# Mutating a minibinder against a bacterial TIR domain

The surface covered by this 67-residue minibinder belonged to a bacterial TIR domain-containing protein. It took in an arginine-rich helix, a largely hydrophobic strand, an acidic loop and part of a second helix.

Target sequence: MPVFISYRAKDREIALKIARKFREYSIEFYLDVIDEESINSTSNITEIITKNIKRCTHLIAIISPNTKGSWWVPFEIGEANIINRRICSFAYNTNGYSLTKSNMYLYKSFLPEYLHKWPILLNEKDVDNFILRYNQDNRNNVLLDSINGDSNRFGTLTKEGADDFHNKLKAML

Starting binder: LSLQDLSDEEFERAMELFEKAFLEHGHFPLSGSDDELEEQIRAAIAAFEESGDDEDAADLRAILASR

Backbone model:
């Protein structure tokens, strides 16, 4: 069950920290660095993103002030949503003032309101809770949700399975 | 080749070089399942050799050889 990790190049340190933890737990992942200058020069970029999202069951978007003005992070989230991938954000502030559960709604310039539909991870403990839910999702639901064969690896998943993951992870955060 | 077979140093270096291949050569960095990892490393090696970045290509070749 691969996890698609979407991040801006300046957020690489956080992306690699999450990826190292996933490697420790034998969780497959795709690191998807977003650099708007390089991506805008790439032909077939939408086809590449779509192919890679379809290979994943879960998406983590790394969200920070560096995400402001990104065209492609919202695009990737939208594609994952329509095919019922499990979606969450890892959100942090780059200025040393930490995001908390109580204050994160104030940072709408880089953490827009629509991302609160899905779980928001703020720290390493929240990543550990994601891993716990990921393991439950693997045992109980994702293989049963796979409909359209293996050329896209998982096909479109059920909304009910995605909603169950999202609700249960939110309750643990 | 598995991501778990890489040392922490090899992993960090491979991920750095995938990002560089994307940013310098327009090669979209892919870090996939273990089944595709070798193919992705070989594609990045080819991009670096084409541009004359022979040290970067050699580092990725060393990672392939460390299995």
């Amino acid at each position: 069950m691969p996890v698609f990790i979407s991040y801006r190049a300046k957020d690489r340190e956080i992306a690699l920290k999450i990826a190292r933890k996933f490697r420790e737990y034998s969780i497959e992942f795709y690191l998807d660095v977003i650099d708007e200058e390089s991506i805008n020069s790439t032909s077939n970029i939408t086809e590449i993103i779509t192919k890679n999202i379809k290979r994943c069951t879960h998406l983590i978007a790394i969200i920070s002030p560096n995400t402001k003005g990104s065209w492609w992070v919202p695009f990737e989230i939208g594609e994952a949503n329509i095919i019922n991938r499990r979606i969450c954000s890892f959100a942090y502030n780059t200025n040393g003032y930490s995001l908390t559960k109580s204050n994160m709604y104030l940072y709408k310039s880089f953490l827009p309101e629509y991302l609160h539909k899905w779980p928001i991870l703020l720290n390493e403990k929240d990543v550990d809770n994601f891993i716990l839910r990921y393991n439950q999702d693997n045992r109980n639901n994702v293989l049963l949700d796979s409909i359209n064969g293996d050329s896209n690896r998982f096909g479109t998943l059920t909304k009910e399975g995605a909603d169950d993951f999202h609700n249960k992870l939110k309750a643990m955060l | 080749l598995s991501l778990q077979d890489l040392s922490d140093e090899e992993f960090e270096r491979a991920m750095e070089l995938f990002e560089k291949a994307f940013l310098e050569h327009g090669h979209f960095p892919l870090s996939g399942s273990d089944d595709e990892l070798e193919e992705q490393i070989r594609a990045a090696i080819a991009a670096f050799e084409e541009s004359g970045d022979d040290e970067d290509a050699a580092d990725l070749r060393a990672i392939l050889a460390s299995r």

The binder's opening loop and first helix lay against target R12, L16, R20, R23 and F29, reaching as far as V33 and I39. Its second helix contacted target Y30 and R55. All structures and binding effects here were computed, and none was measured. Each mutant was made from the template, meaning the best design up to that point.

## Mutant 1

With L to Y at position 3, E to V at position 19 and L to Q at position 23, the mutant looked like a worse binder than the template in the prediction. It could not be placed reliably. Valine removed the charge that had paired with target R12, a plausible cost, but the leucines touching target F29 and D35 changed too.

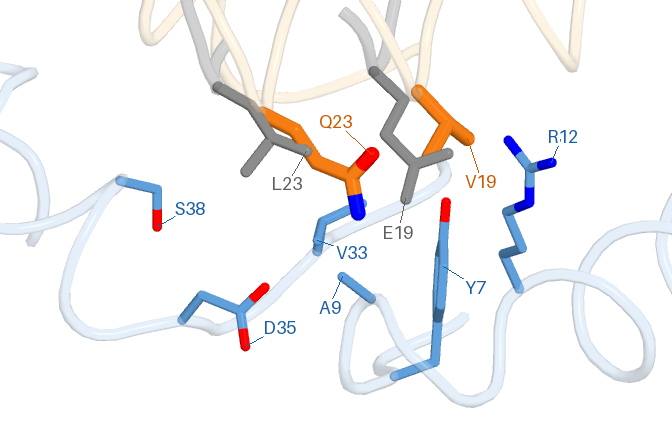
E to V at position 19 and L to Q at position 23 (old gray, new orange), with target R12, V33 and D35 in blue. In every panel, a dashed line is a polar contact in that particular model; the text follows the consensus of the predictions, so the two can differ.

## Mutant 2

For the binder carrying D to S at position 8, L to F at position 30 and S to N at position 33, predicted association was on par with the template. Serine gave up a salt bridge to target R23. In the binder's central loop, F30 packed against target F29 and L31 and hydrogen-bonded to the L31 backbone, while N33 bonded to target E28. Gains and losses may have cancelled, and the template stayed.

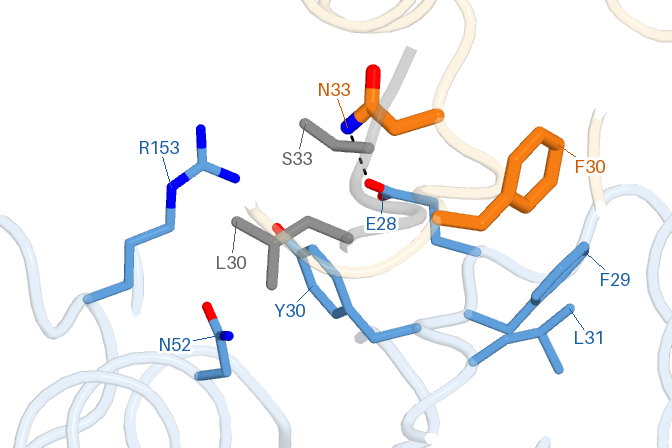
L to F at position 30 and S to N at position 33, beside target E28, F29 and L31.

## Mutant 3

The computed consequence of G to I at position 32 was preserved binding. The loop glycine had only grazed the target strand, whereas isoleucine rested on target F29. Elsewhere, binder M15 and F22 lost contact with target L31 and I39, respectively, perhaps offsetting that gain. The mutation was not kept.

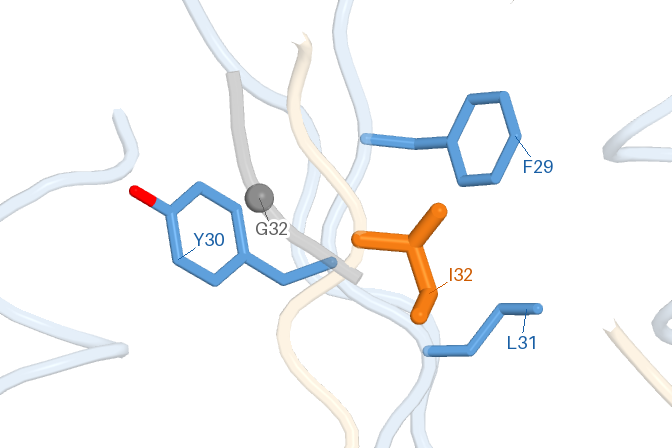
G to I at position 32, with target F29, Y30 and L31.

## Mutant 4

The model said that L to M at position 3, F to H at position 11 and F to M at position 28 weakened the interface. No dependable pose emerged. Binder F11 had lain against target A19, R20, R23 and F29, and the more polar histidine may have suited that patch poorly, although its effect was not isolated.

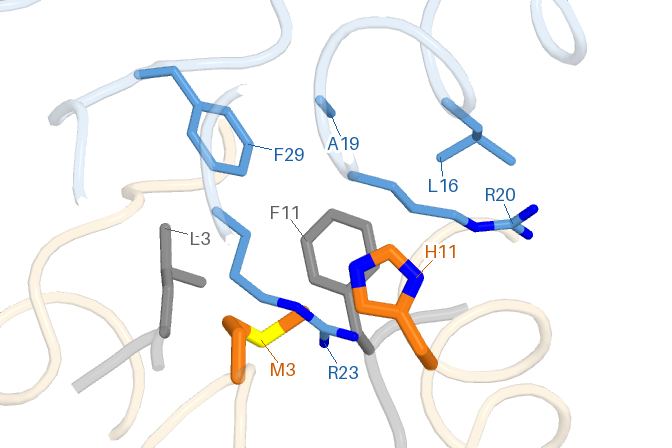
F to H at position 11 and L to M at position 3, near target A19, R23 and F29.

## Mutant 5

Changing L to D at position 3 rendered the binder less sticky in the prediction. Leucine had packed against target R23 and F29 from the opening loop. The new pose was uncertain, but the result suggested that this spot needed a hydrophobic group more than a charge complementary to the arginine.

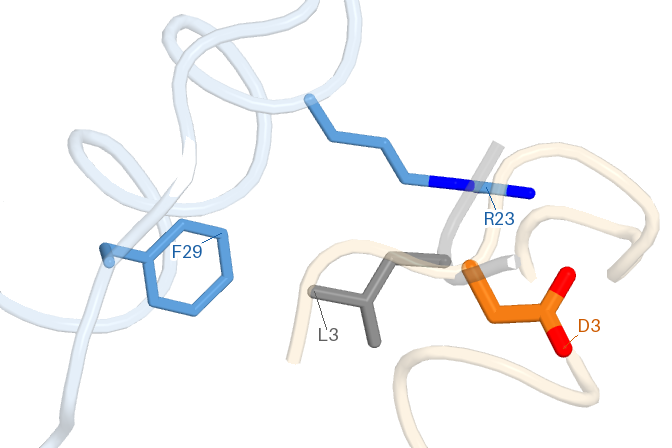
L to D at position 3, beside target R23 and F29.

## Mutant 6

The mutant with L to A at position 6, D to Y at position 8 and E to P at position 19 was predicted to bind worse than the template. Its placement was unresolved. The acids that had paired with target R23 and R12 were both gone, and proline, lacking a backbone NH, may also have disturbed the first helix.

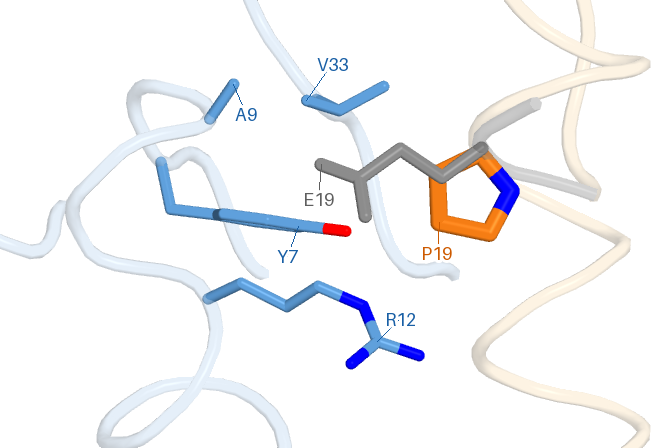
E to P at position 19, laid onto the template's pose near target Y7, R12 and V33.

## Mutant 7

With M to E at position 15, E to A at position 16 and E to I at position 19, modelled association was disfavored relative to the template. The new contacts could not be trusted. Possible costs included putting a charge where methionine had touched target L16 and L31, and removing both acids beside target R12.

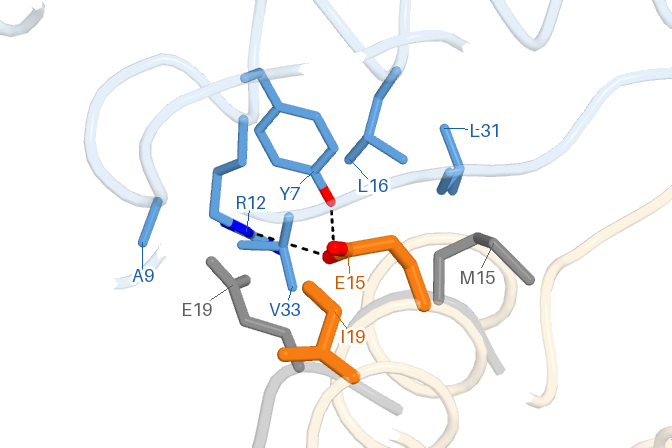
M to E at position 15 and E to I at position 19, with target R12, L16 and L31.

## Mutant 8

The predicted result of L to T at position 6 was weakened binding, with no well-defined pose. Binder L6 had hydrogen-bonded to target R23 through its backbone, which threonine could also supply, so the contacts did not explain the loss.

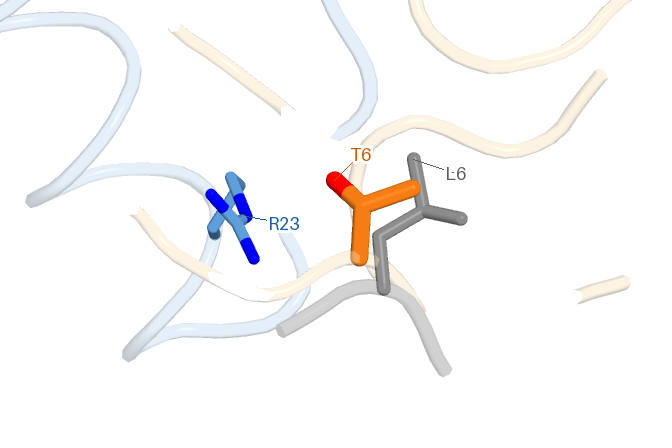
L to T at position 6, next to target R23.

## Mutant 9

According to the model, E to Y at position 16, E to D at position 19 and S to F at position 31 left the interface about as strong, although the pose shifted. Binder D19 kept the salt bridge to target R12 and added a hydrogen bond to Y7. Binder F31 gained packing and a backbone bond along the target strand, while the new tyrosine hardly reached R12. The template was retained.

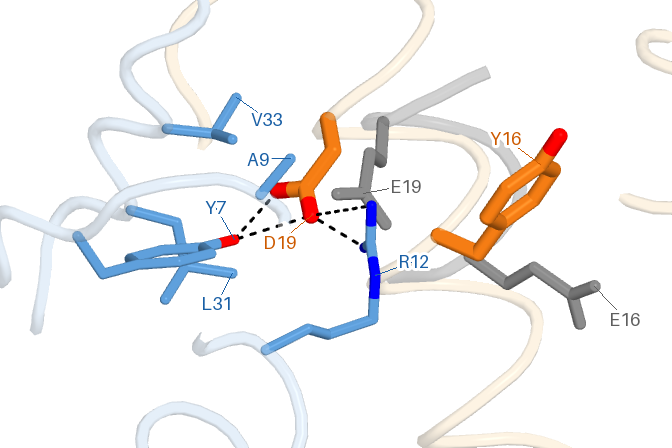
E to D at position 19 and E to Y at position 16, near target Y7, R12 and V33.

## Mutant 10

Swapping F to L at position 11 made the binder stickier in the model. Leucine packed against target L16 instead of A19, R20, R23 and F29. Binder Q4 gained a bond to the target I27 backbone, and binder M15 reached target Y7. Binder E12 traded its salt bridge with target R20 for packing on L16, and binder L23 lost its packing on target D35. The smaller side chain may have let the helix settle more comfortably. This became the template.

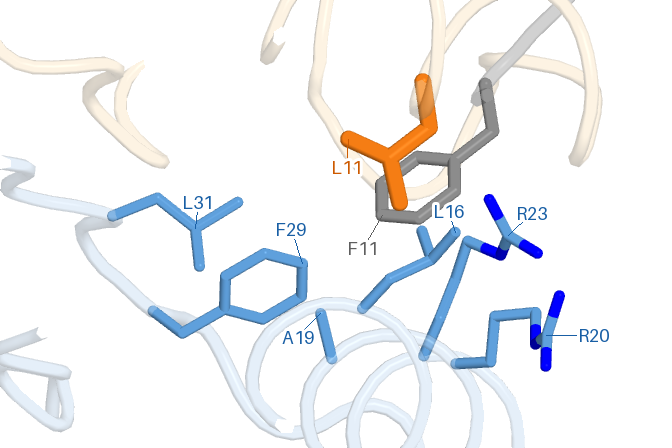
F to L at position 11, among target L16, A19, R20, R23 and F29.

## Mutant 11

With E to D at position 19, L to M at position 23 and H to F at position 25, predicted binding looked neither better nor worse. Aspartate again paired with target R12 and bonded to Y7, while the other two positions stayed peripheral. Binder E16 lost the salt bridge it had made to target R12 in the template. Nothing was carried forward.

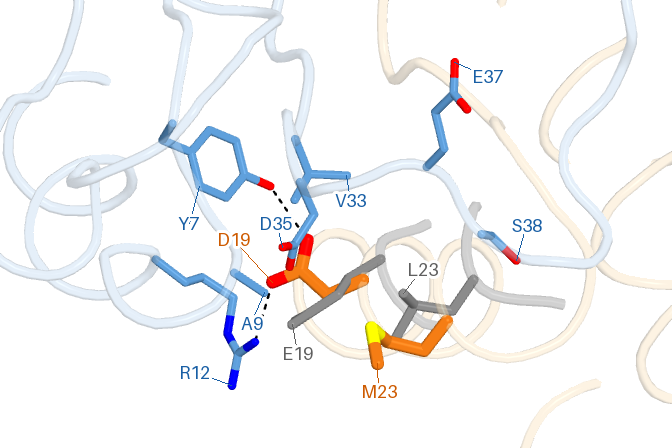
E to D at position 19 and L to M at position 23, with target Y7, R12 and D35.

## Mutant 12

For the binder carrying E to T at position 16, E to Y at position 24 and L to R at position 30, computed association was less favorable, and the pose unclear. In the template, binder L30 had packed against target L31 and paired with its backbone. Arginine may have fitted badly there, near the positive target K51 and R55.

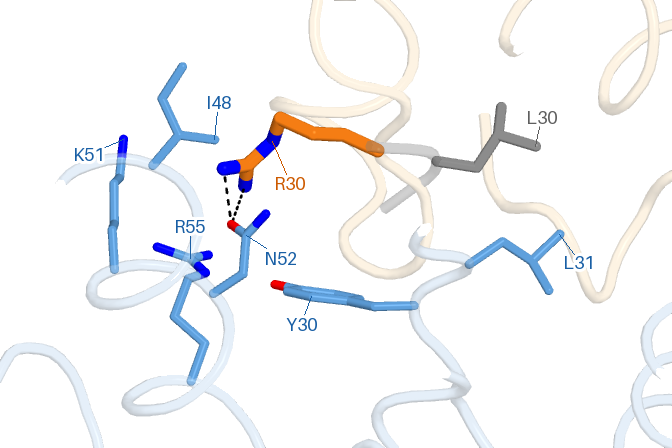
L to R at position 30, near target L31, K51 and R55.

## Mutant 13

The expected consequence of D to E at position 8, E to I at position 19 and E to S at position 24 was greatly weakened binding. No reliable complex was obtained. Binder E24 had scarcely touched the target, so the likelier causes were at positions 8 and 19, which had formed salt bridges to target R23 and R12.

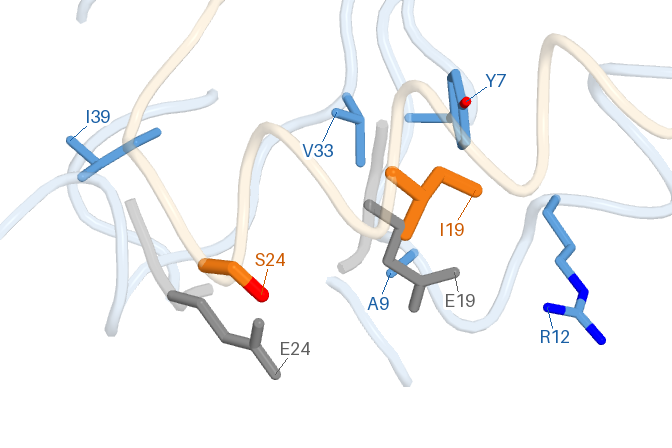
E to I at position 19 and E to S at position 24, with target R12, V33 and I39.

## Mutant 14

The model indicated that D to E at position 8 alone weakened the interface. The longer acid still packed against target R20, but its salt bridge moved from target R23 to R20. Serine had dropped the R23 bridge without net cost in mutant 2, albeit in another background, so the extra length may have mattered too.

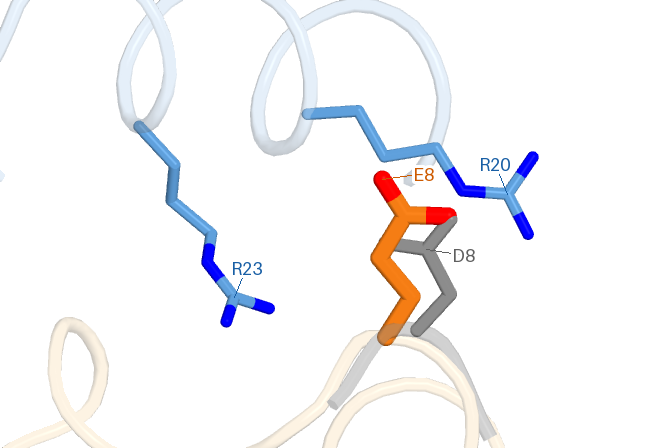
D to E at position 8, beside target R20 and R23.

## Mutant 15

Combining D to E at position 8, M to F at position 15 and E to L at position 19 left the binder far less sticky in the prediction, with no credible placement. Beyond the mutation just tested, it lost an acid facing target R12. A rigid ring may also have crowded the space methionine had filled among target Y7, R12, A15, L16 and L31.

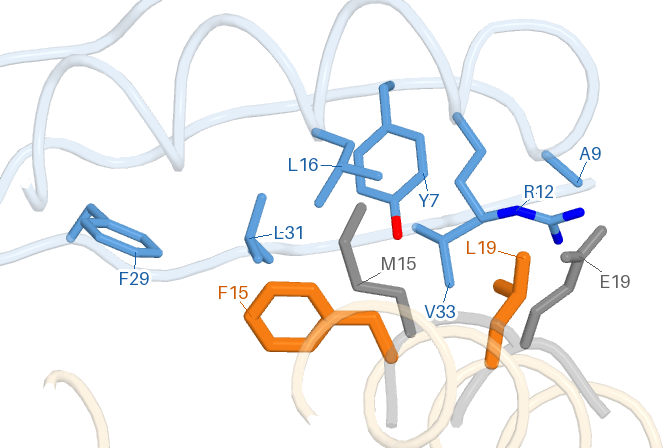
M to F at position 15 and E to L at position 19, overlaid on the template's pose near target Y7, R12 and L16.

## Mutant 16

The mutant with L to I at position 11, H to Q at position 27 and E to Y at position 36 looked like a much worse binder in the model. Binder L11 had touched target L16, binder H27 had bonded to target D32 while packing against I34 and I48, and binder E36 had paired with target R55. With three sites altered and no trustworthy pose, the cause remained open.

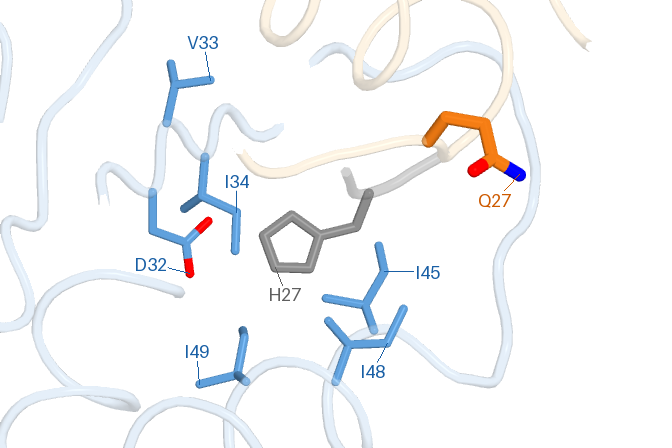
H to Q at position 27, laid onto the template's pose beside target D32, I34 and I48.

## Mutant 17

With L to N at position 6, M to Y at position 15 and L to P at position 30, predicted association was strongly disfavored. The geometry was uncertain, but proline could not donate a backbone hydrogen bond to the target strand, and tyrosine may have been too bulky for the methionine's niche.

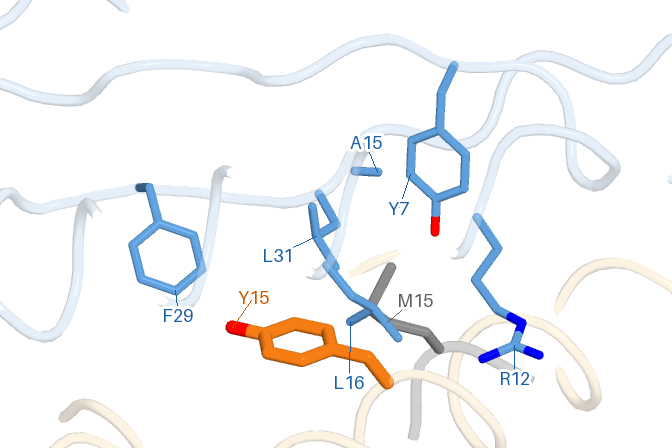
M to Y at position 15, among target Y7, A15, L16 and L31.

## Mutant 18

The computed effect of L to V at position 3, L to R at position 23 and P to V at position 29 was strengthened binding. Binder V3 kept the hydrophobic contact with target F29. The new arginine formed a backbone-to-backbone bond with target I39, which leucine had only brushed. Binder V29 packed against target D32, whereas proline had touched I48 and N52. None could be credited alone, and all three entered the template.

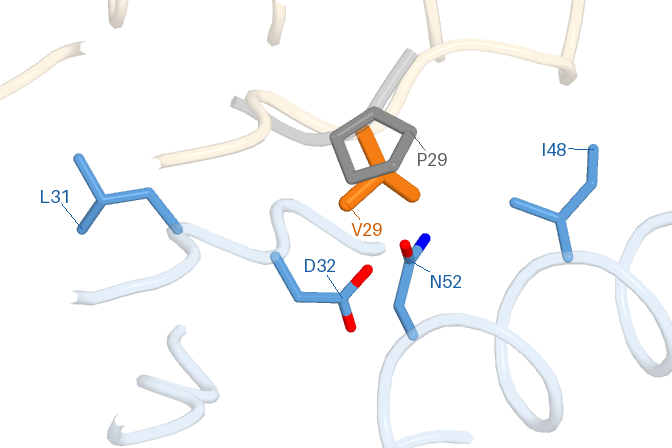
P to V at position 29, with target D32, I48 and N52.

## Mutant 19

The model said that Q to R at position 4, E to R at position 16 and S to D at position 33 greatly strengthened the interface. Glutamine had contacted target I27 and F29, while binder R4 stretched across target R23, S26, E28 and F29 and bonded to the S26 backbone. Binder R23 gained a backbone bond to target S38, which binder F22 stopped touching.

The broader contact at position 4 was a plausible but unproven explanation, since binder R16 swapped a salt bridge for a like charge beside target R12, and binder D33 lost hydrogen bonds to target E28 and Y30. All three mutations were kept.

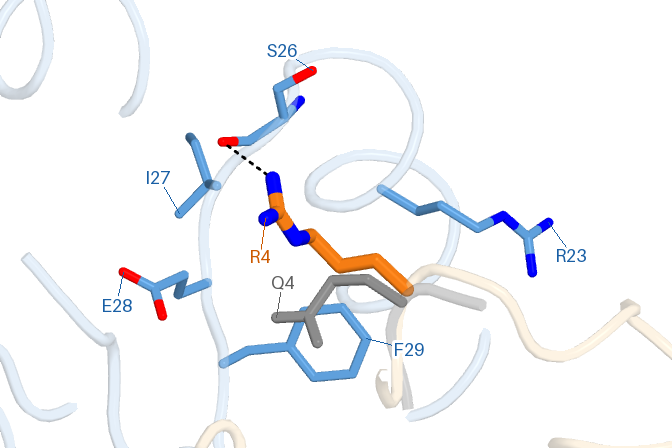
Q to R at position 4, against target R23, S26, E28 and F29.

## What this target wanted from a binder

Mutant 19 was the best design, predicted to bind far better than the start, and it also carried the mutations of mutants 10 and 18.

Final binder: LSVRDLSDEELERAMRLFEKAFREHGHFVLSGDDDELEEQIRAAIAAFEESGDDEDAADLRAILASR

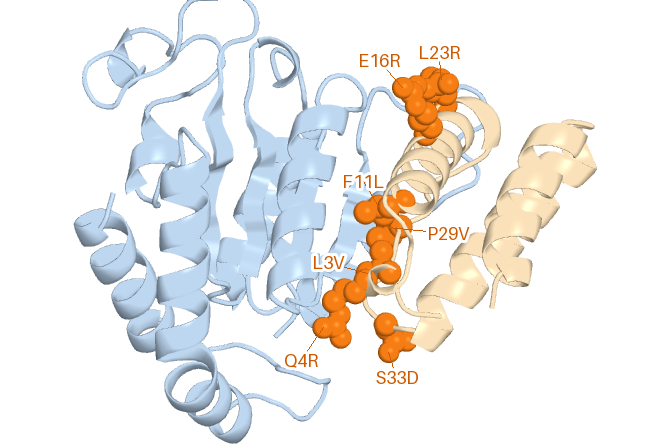
The final complex, with the target pale blue, the binder pale orange and side chains that differ from the start as orange spheres.

The predictions favored modest aliphatic side chains at binder positions 3 and 11, with valine against target F29 and leucine against target L16. They also favored aspartate at 8 facing target R20 and R23, flexible methionine at 15, and either acid at 19 beside target R12. Arginines at 4, 16 and 23, valine at 29 and aspartate at 33 were supported only in combination.

In the best model, binder L30 and G32 paired with the backbone of the target strand, H27 bonded to target D32, and binder E36 formed salt bridges with target K51 and R55.

The predictions argued directly against aspartate at 3, threonine at 6 and glutamate at 8. Less directly, because other mutations came along, they disfavored nonpolar residues at 19, an acid or aromatic ring at 15, and arginine or proline at 30.